# Designing a nanobody against a nucleoside diphosphate kinase regulator

The target, a nucleoside diphosphate kinase regulator from Eubacteriales (possibly one domain of it): MSRKIYITETDKHKLLKIIDKTKYDQPKNKEILNELEKEINRAVVIAPDQLPGDVISMNSKVLLAFGDEEEEYTLVYPEDADISQNRISVLSPIGTAILGYSEGSVIEWKVPDGIVKITVKKILFQPEASGRYDL

The starting nanobody: QVKLEESGGGLVQAGGSLRLSCAASGSLVFISSTGWFRQAPGKEREFVADISSSDGSTYYADSVKGRFTIYRDNYKNTVYLQMNSLKPEDTAVYYCNAYSGMLDANYWGQGTQVTVSS

Computed backbone of the complex, before any changes:
């Protein structure tokens, strides 16, 4: 069942810090944040220049497919979220579900009308693959 | 992307009625609820009414209970706000809002003016 999730040391540190703060500020979301924390803690830590280019990292732009629709999103830290530009928080339910996963991953999601399969169809920009370690 | 287009605002005398419409388009599968907020000049935007996408449950601000009714037409992807017994304090710009739980995000319409004269 488990699959390899890759993360840089910098992003691991930043994410664990933000998760801890968010649990304090929003205790009702604690269960979802505990699950993300578990995923981050068991992720394979890798150097930025060794991160596979087909893995979703922070600030990656990804194409998600669901049904007959496709939509581009950028996965960002919460302070940079802006749905008008399709920048979604890593702490959103979909953000927690896709971080560190690779192209071709399929996630089943419960929506008001049932269950939808969401596919990570393509990573359009991944900062580490582009040499951007400062994002 | 989700687009919301409001209509049905206007000028009405106190005690009158208006029906607001919010037509939704785009990727609607992830929308958890649709509803209305309003903002009077110099005041913060406040909640008015909301309807759940999953079971049609409705919620109202205390100030409008019994006077306003929210409902939807799933065939047209349109949510309506029937406003009866209007008062001058209902004067505001009314905004349609759609919330996605999956994205933890709110979409907003451009707003429609409602003016209730005494």
């Amino acid at each position: 069942m488990s699959r390899k999730i890759y993360i840089t040391e910098t992003d691991k540190h930043k994410l664990l810090k933000i998760i801890d703060k968010t649990k304090y500020d929003q205790p009702k979301n604690k269960e979802i944040l505990n699950e993300l924390e578990k995923e981050i803690n068991r992720a394979v830590v890798i150097a930025p220049d060794q991160l596979p280019g087909d893995v979703i990292s922070m600030n990656s732009k990804v194409l998600l497919a669901f049904g007959d629709e496709e939509e581009e999103y950028t996965l960002v830290y919460p302070e940079d979220a802006d749905i008008s530009q399709n920048r979604i928080s890593v702490l959103s339910p979909i953000g927690t579900a896709i971080l560190g996963y690779s192209e071709g991953s399929v996630i089943e999601w419960k929506v008001p009308d049932g269950i939808v399969k969401i596919t990570v169809k393509k990573i359009l920009f991944q900062p580490e693959a582009s040499g951007r370690y400062d994002l | 992307q989700v687009k919301l287009e409001e209509s049905g605002g206007g000028l009405v005398q106190a005690g009158g009625s208006l029906r607001l419409s919010c037509a939704a388009s785009g990727s609607l599968v992830f929308i958890s609820s649709t509803g209305w907020f309003r903002q009077a000049p110099g005041k913060e935007r406040e909640f008015v009414a909301d309807i759940s996408s999953s079971d049609g449950s409705t919620y109202y601000a205390d100030s409008v209970k019994g006077r306003f009714t929210i409902y939807r037409d799933n065939y047209k992807n349109t949510v309506y706000l029937q406003m009866n017994s209007l008062k001058p304090e209902d004067t505001a710009v009314y905004y349609c809002n759609a919330y996605s739980g999956m994205l933890d995000a709110n979409y907003w319409g451009q707003g429609t003016q409602v003016t209730v004269s005494s």

Residues are numbered sequentially along each chain, without an antibody numbering scheme. All structures and changes in binding described here are computed, and none has been checked by measurement.

The target's site combines hydrophobic residues, including Phe66, Tyr73, Ile83, Pro93, Ile94, Trp109 and Val111, with the acidic Glu69, Glu71 and Asp113. Initially, the binder's CDR1 meets Phe66 and Glu69, CDR2 touches Pro112, and CDR3 lies against Ile83, Tyr73, Ile94 and Trp109. Each variant is built on and compared with the incumbent, the best design so far.

## 1. F30L+Y107Q

What happens when two of the binder's aromatics become leucine and glutamine? Predicted affinity is lower, and the starting design stays. Phe30 rests against the target's Phe66, Val111 and Ile118, and Tyr107 against Ile83. The variant has no reliable pose, so any explanation is tentative, but polar glutamine may suit Ile83 poorly.

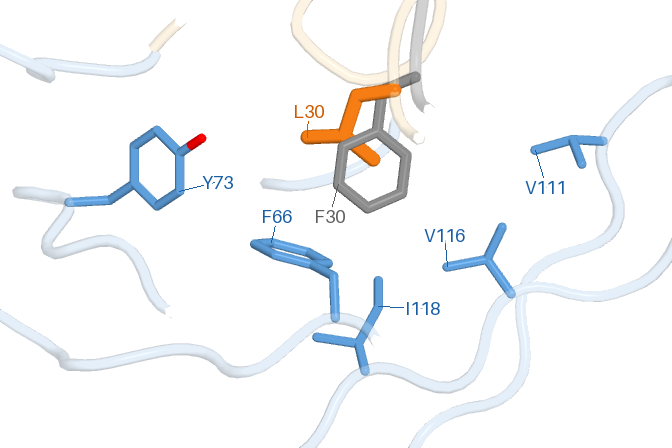
F30L near the target's Phe66, Val111 and Ile118, with the old side chain gray, the new one orange and target residues blue. The close-ups each come from a single predicted structure, whose polar contacts are dashed; some don't hold up in repeat predictions, and the text doesn't count them.

## 2. V29P+D104H

How does proline in CDR1 fare alongside histidine in CDR3? Predicted affinity decreases sharply, and both are discarded. In the incumbent, Val29 touches the target's Phe66 and Asp104 its Ser92. Proline restricts the backbone and histidine removes a negative charge; either might disturb a loop, but the variant cannot be placed with confidence.

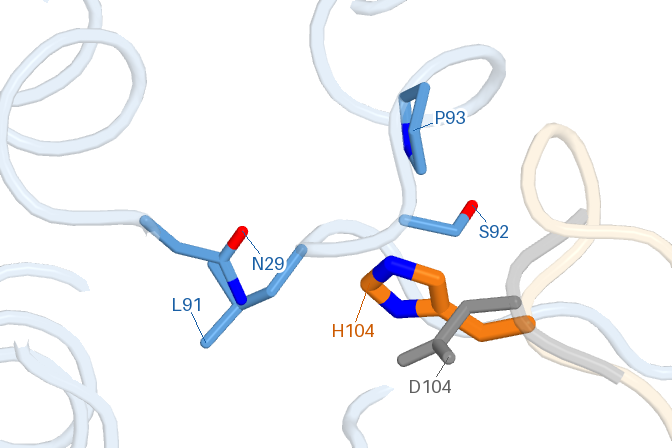
D104H beside the target's Ser92 and Pro93.

## 3. D104R+Y107S

What about reversing the charge at 104 while shrinking 107? The pair is computed to be strongly unfavorable and is dropped. No dependable pose emerges. Serine probably cannot cover the target's Ile83 as tyrosine does, and arginine may fit badly in aspartate's place by Ser92.

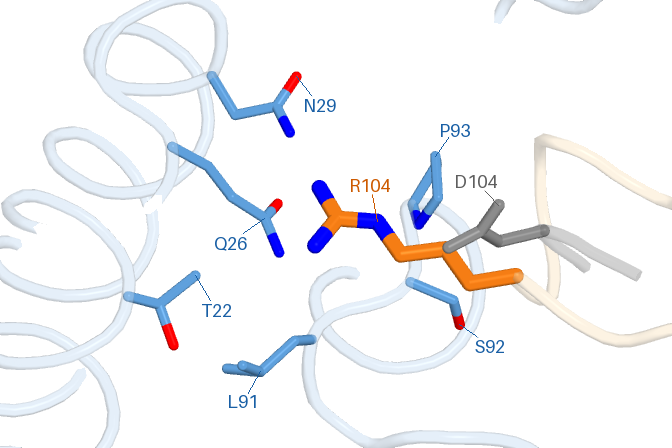
D104R with the target's Asn29, Ser92 and Pro93.

## 4. V29A+F30L

Does trimming two neighboring CDR1 side chains matter? Predicted affinity is essentially unchanged, so the incumbent stays. Ala29 gives up valine's contact with the target's Phe66 but lies against Glu69, forming a backbone hydrogen bond, while the binder's Ser27 loses its bond to that glutamate. Leu30 keeps Phe66 but no longer reaches Val111 or Ile118. Gains and losses may cancel.

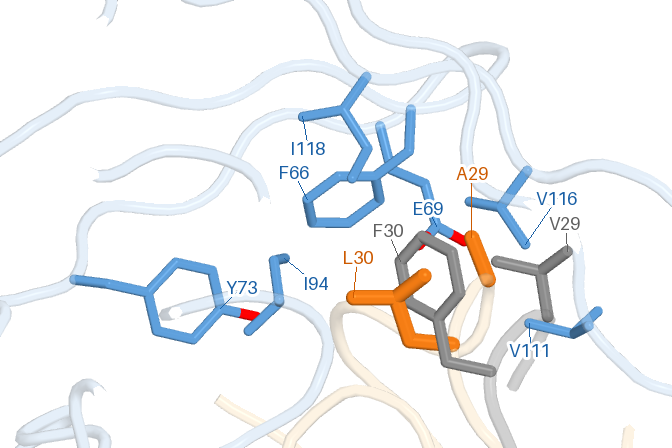
V29A+F30L near the target's Phe66, Glu69, Val111 and Ile118.

## 5. G101Y+N106H

What follows from putting two rings into CDR3? Predicted affinity increases, and this variant becomes the incumbent. Gly101 only grazes the target's Pro93, whereas Tyr101 packs against it, a common pairing of aromatic and proline rings. His106, like the asparagine before it, hardly reaches Ile83. Tyrosine is therefore the likelier contributor, though it is not tested alone.

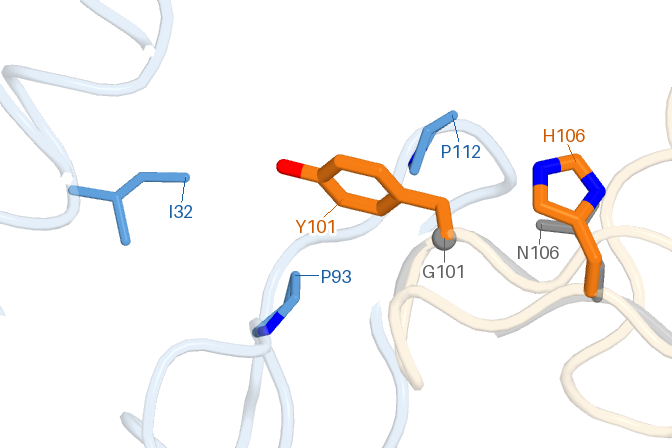
G101Y+N106H, with the target's Ile32, Pro93 and Pro112.

## 6. S54K+S57G

How do lysine and glycine fare in CDR2? The pair is computed to be about neutral and is not kept. Neither serine has a lasting target contact in the incumbent, nor does Gly57. Lys54 touches the target's Asp113 and hydrogen-bonds to its backbone, but perhaps gains little because water competes for such bonds.

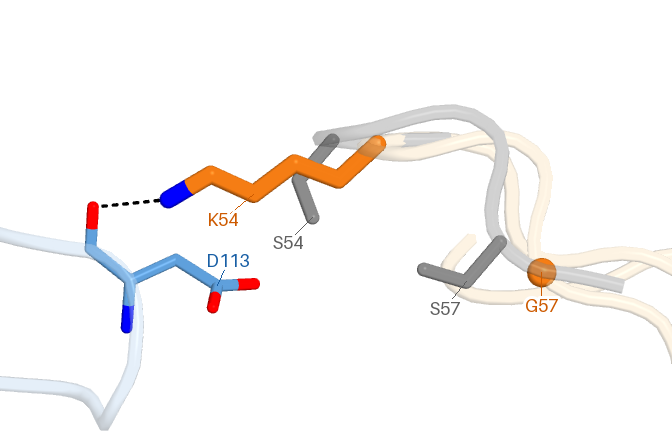
S54K+S57G, with the target's Asp113.

## 7. L103G+Y107E

What if CDR3 trades leucine for glycine and tyrosine for glutamate? Predicted affinity is much lower, and the incumbent stands. Leu103 packs against the target's Tyr73, Ile83 and Ile94, with Tyr107 also on Ile83. The new pose is uncertain, but deleting one hydrophobic side chain and putting a charge on the other plausibly undermines this patch.

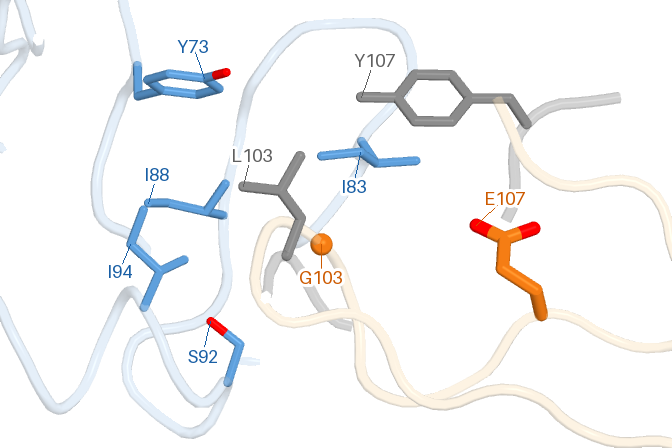
L103G+Y107E by the target's Tyr73, Ile83 and Ile94.

## 8. F30L+S52R

How does Leu30 do when paired with arginine in CDR2? Predicted affinity is higher, and both replacements carry forward. Leu30 preserves phenylalanine's contact with the target's Phe66. Where Ser52 has no persistent partner, Arg52 forms a salt bridge with Asp113. The binder's Tyr101 also gains contact with Val111, and its Met102 with Val116. The benefit may come from charge pairing, closer CDR3 packing or both.

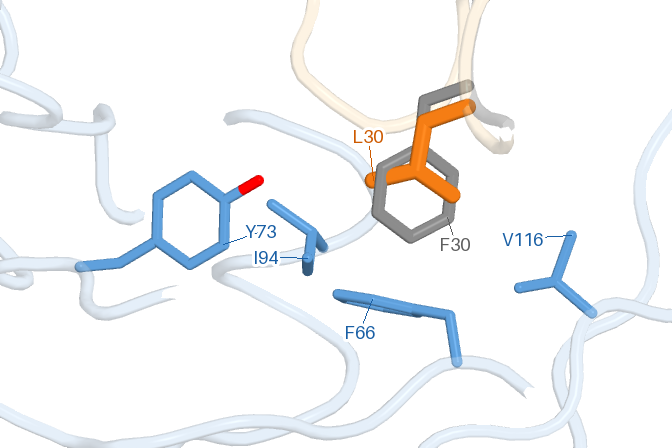
F30L among the target's Phe66, Tyr73, Ile94 and Val116.

## 9. V29A+Y107M

What does Ala29 do alongside methionine at 107? The combination is computed to be favorable and becomes the incumbent. Val29 touches the target's Phe66 and Glu69; Ala29 keeps only Glu69 but adds a backbone hydrogen bond to it. Flexible, nonpolar Met107 takes over tyrosine's contact with Ile83. The binder's Arg52 loses its salt bridge, so that bridge appears dispensable. Since Ala29 also features in the neutral variant 4, its benefit may depend on its partners.

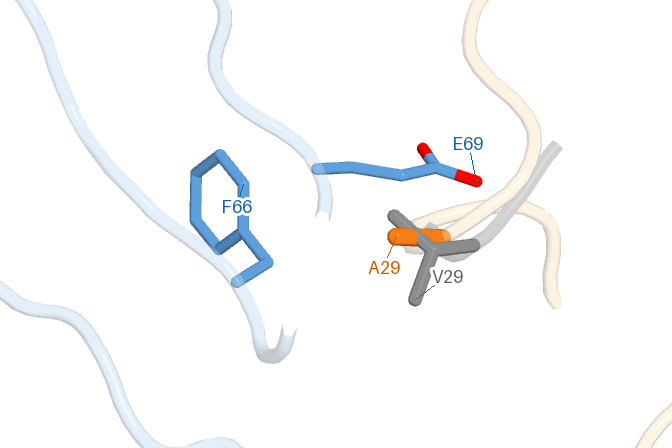
V29A next to the target's Phe66 and Glu69.

## 10. L30Y+A105L

Is there room for larger side chains at 30 and 105? Predicted affinity decreases steeply, and neither is kept. Leu30 sits against the target's Phe66 and Ala105 against Ile83. Crowding at either spot is conceivable, as is a poorly accommodated tyrosine hydroxyl, but the pose is too uncertain to tell.

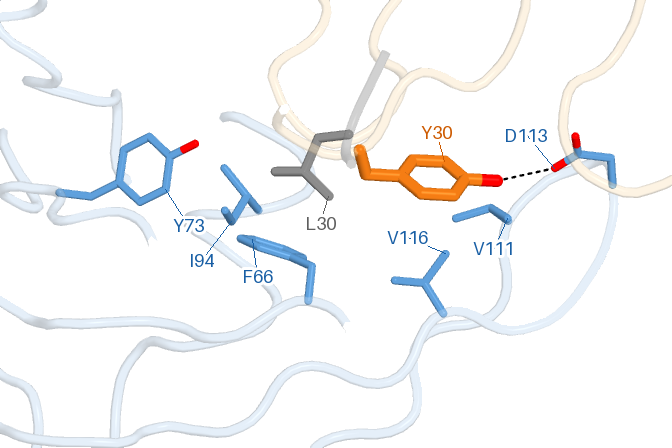
L30Y with the target's Phe66, Tyr73, Ile94 and Val116.

## 11. S27D+Y101W

What comes of an acid at 27 and a bigger ring at 101? Predicted affinity is far lower, so the incumbent remains. Ser27 hydrogen-bonds to the target's Glu71, whereas Asp27 brings negative charge close to both Glu69 and Glu71. The binder's Leu28 loses its backbone bond to Glu69, and Ala29 its packing there. Trp101 retains tyrosine's contacts with Pro93 and Val111, exchanging Pro112 for Ile32. Repulsion is the likelier cause, though tryptophan may contribute.

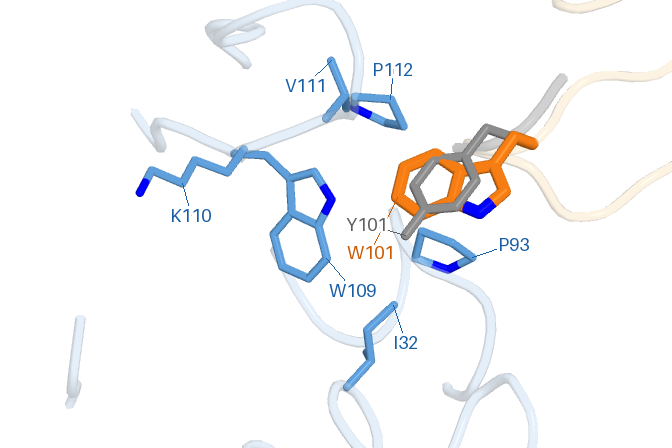
Y101W near the target's Ile32, Pro93, Val111 and Pro112.

## 12. L30I+S54V

How are two beta-branched side chains received? They are computed to be highly unfavorable together and are set aside. Ile30 still touches the target's Phe66. Ser54 hydrogen-bonds to Asp113 in this incumbent, and Val54 keeps the contact but cannot make that bond. The binder's Gln1 also loses its bond to the Ile83 backbone. These modest changes do not fully explain so large a drop.

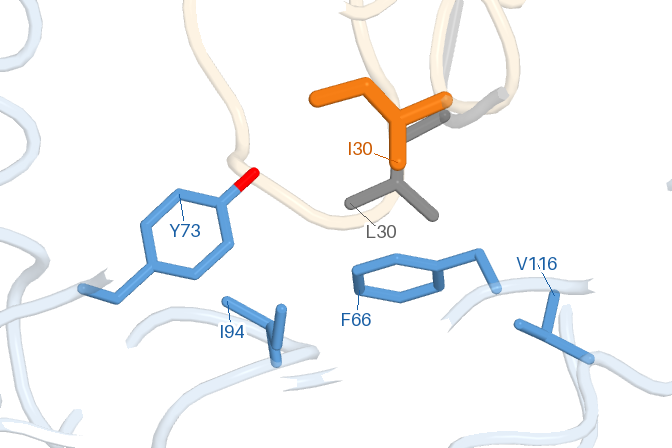
L30I facing the target's Phe66, Tyr73 and Ile94.

## 13. L103M+D104E

What do two conservative CDR3 replacements do? Predicted affinity decreases greatly, leaving the incumbent in place. Met103 keeps the target's Ile83 but loses leucine's contacts with Tyr73 and Ile94. Glu104 packs against Pro93, which aspartate only brushes. The binder's Ser27 gains packing on Glu71, while Gln1 again loses its bond to Ile83. Leucine's branched shape may fill this patch better than an unbranched chain.

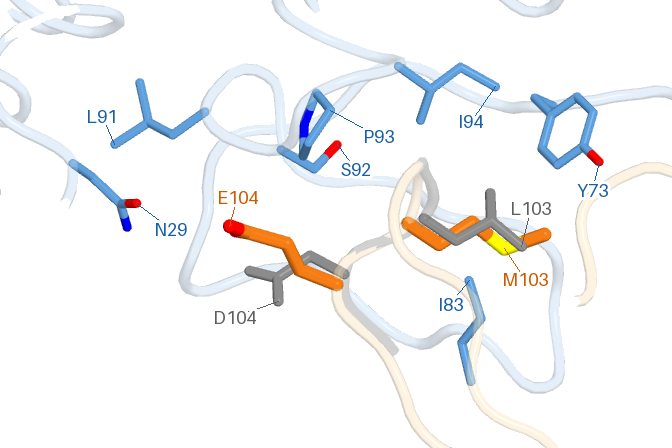
L103M+D104E with the target's Tyr73, Ile83, Pro93 and Ile94.

## 14. M102I+M107V

Can branched residues stand in for two methionines? Predicted affinity is much lower, and both methionines stay. Met102 contacts the target's Pro93, Ile94, Trp109, Val111 and Val116, and shares a backbone hydrogen bond with Ile94; Met107 covers Ile83. Shorter, stiffer side chains may not reach these partners, although no trustworthy pose is available to show it.

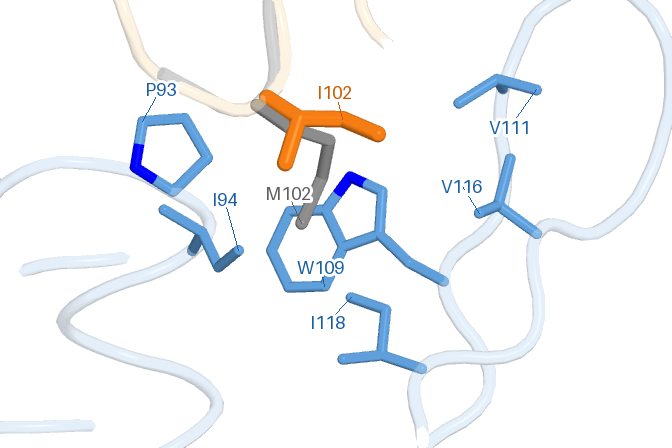
M102I amid the target's Pro93, Ile94, Trp109, Val111 and Val116.

## 15. L30F+M107Y

What if the original aromatics return? Predicted affinity decreases, and the reversal is not kept. Phe30 touches the target's Ile94 as well as Phe66, and Tyr107 meets Ile83 as methionine does. The contacts do not explain the decline, but at least one of Leu30 and Met107 seems preferable in this setting.

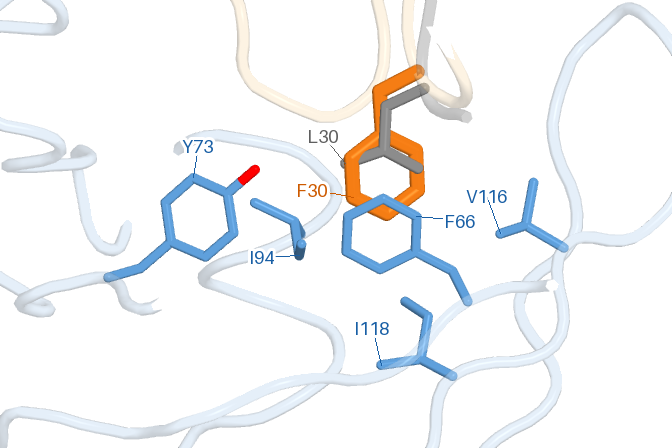
L30F beside the target's Phe66 and Ile94.

## The final design

The best design is variant 9, carrying V29A+F30L+S52R+G101Y+N106H+Y107M. Its predicted affinity is far higher than the starting design's, and its modelled interface is moderately confident.

Its sequence: QVKLEESGGGLVQAGGSLRLSCAASGSLALISSTGWFRQAPGKEREFVADIRSSDGSTYYADSVKGRFTIYRDNYKNTVYLQMNSLKPEDTAVYYCNAYSYMLDAHMWGQGTQVTVSS

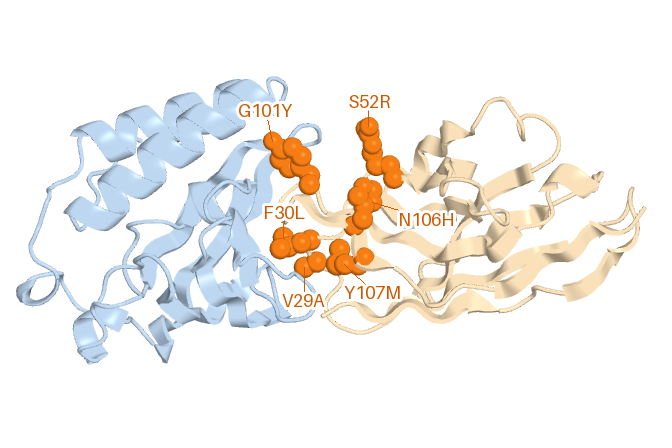
The final complex, with the target pale blue, the binder pale orange and side chains that differ from the start as orange spheres.

## What this target wants

The predictions favor a hydrophobic CDR3: Tyr101 on the target's Pro93, Val111 and Pro112, long, flexible Met102 reaching Ile94 and Trp109, and branched Leu103 against Tyr73, Ile83 and Ile94. Small Ala105 and nonpolar Met107 complete the cover of Ile83.

In CDR1, they favor leucine at 30 against the target's Phe66, with uncharged Ser27 and the backbones of Leu28 and Ala29 hydrogen-bonding to the Glu69 and Glu71 pair. The binder's Gln1 adds bonds to Glu71, Ile83, Ser84 and Asn86, and polar Ser54 suits Asp113.

Variants are predicted to suffer when they carry an acid at 27, proline at 29, tyrosine or isoleucine at 30, extra bulk at 105, a short or strongly polar residue at 107, or a replacement of Met102, Leu103 or Asp104. Because every replacement comes with a partner, these preferences are inferred from pairs.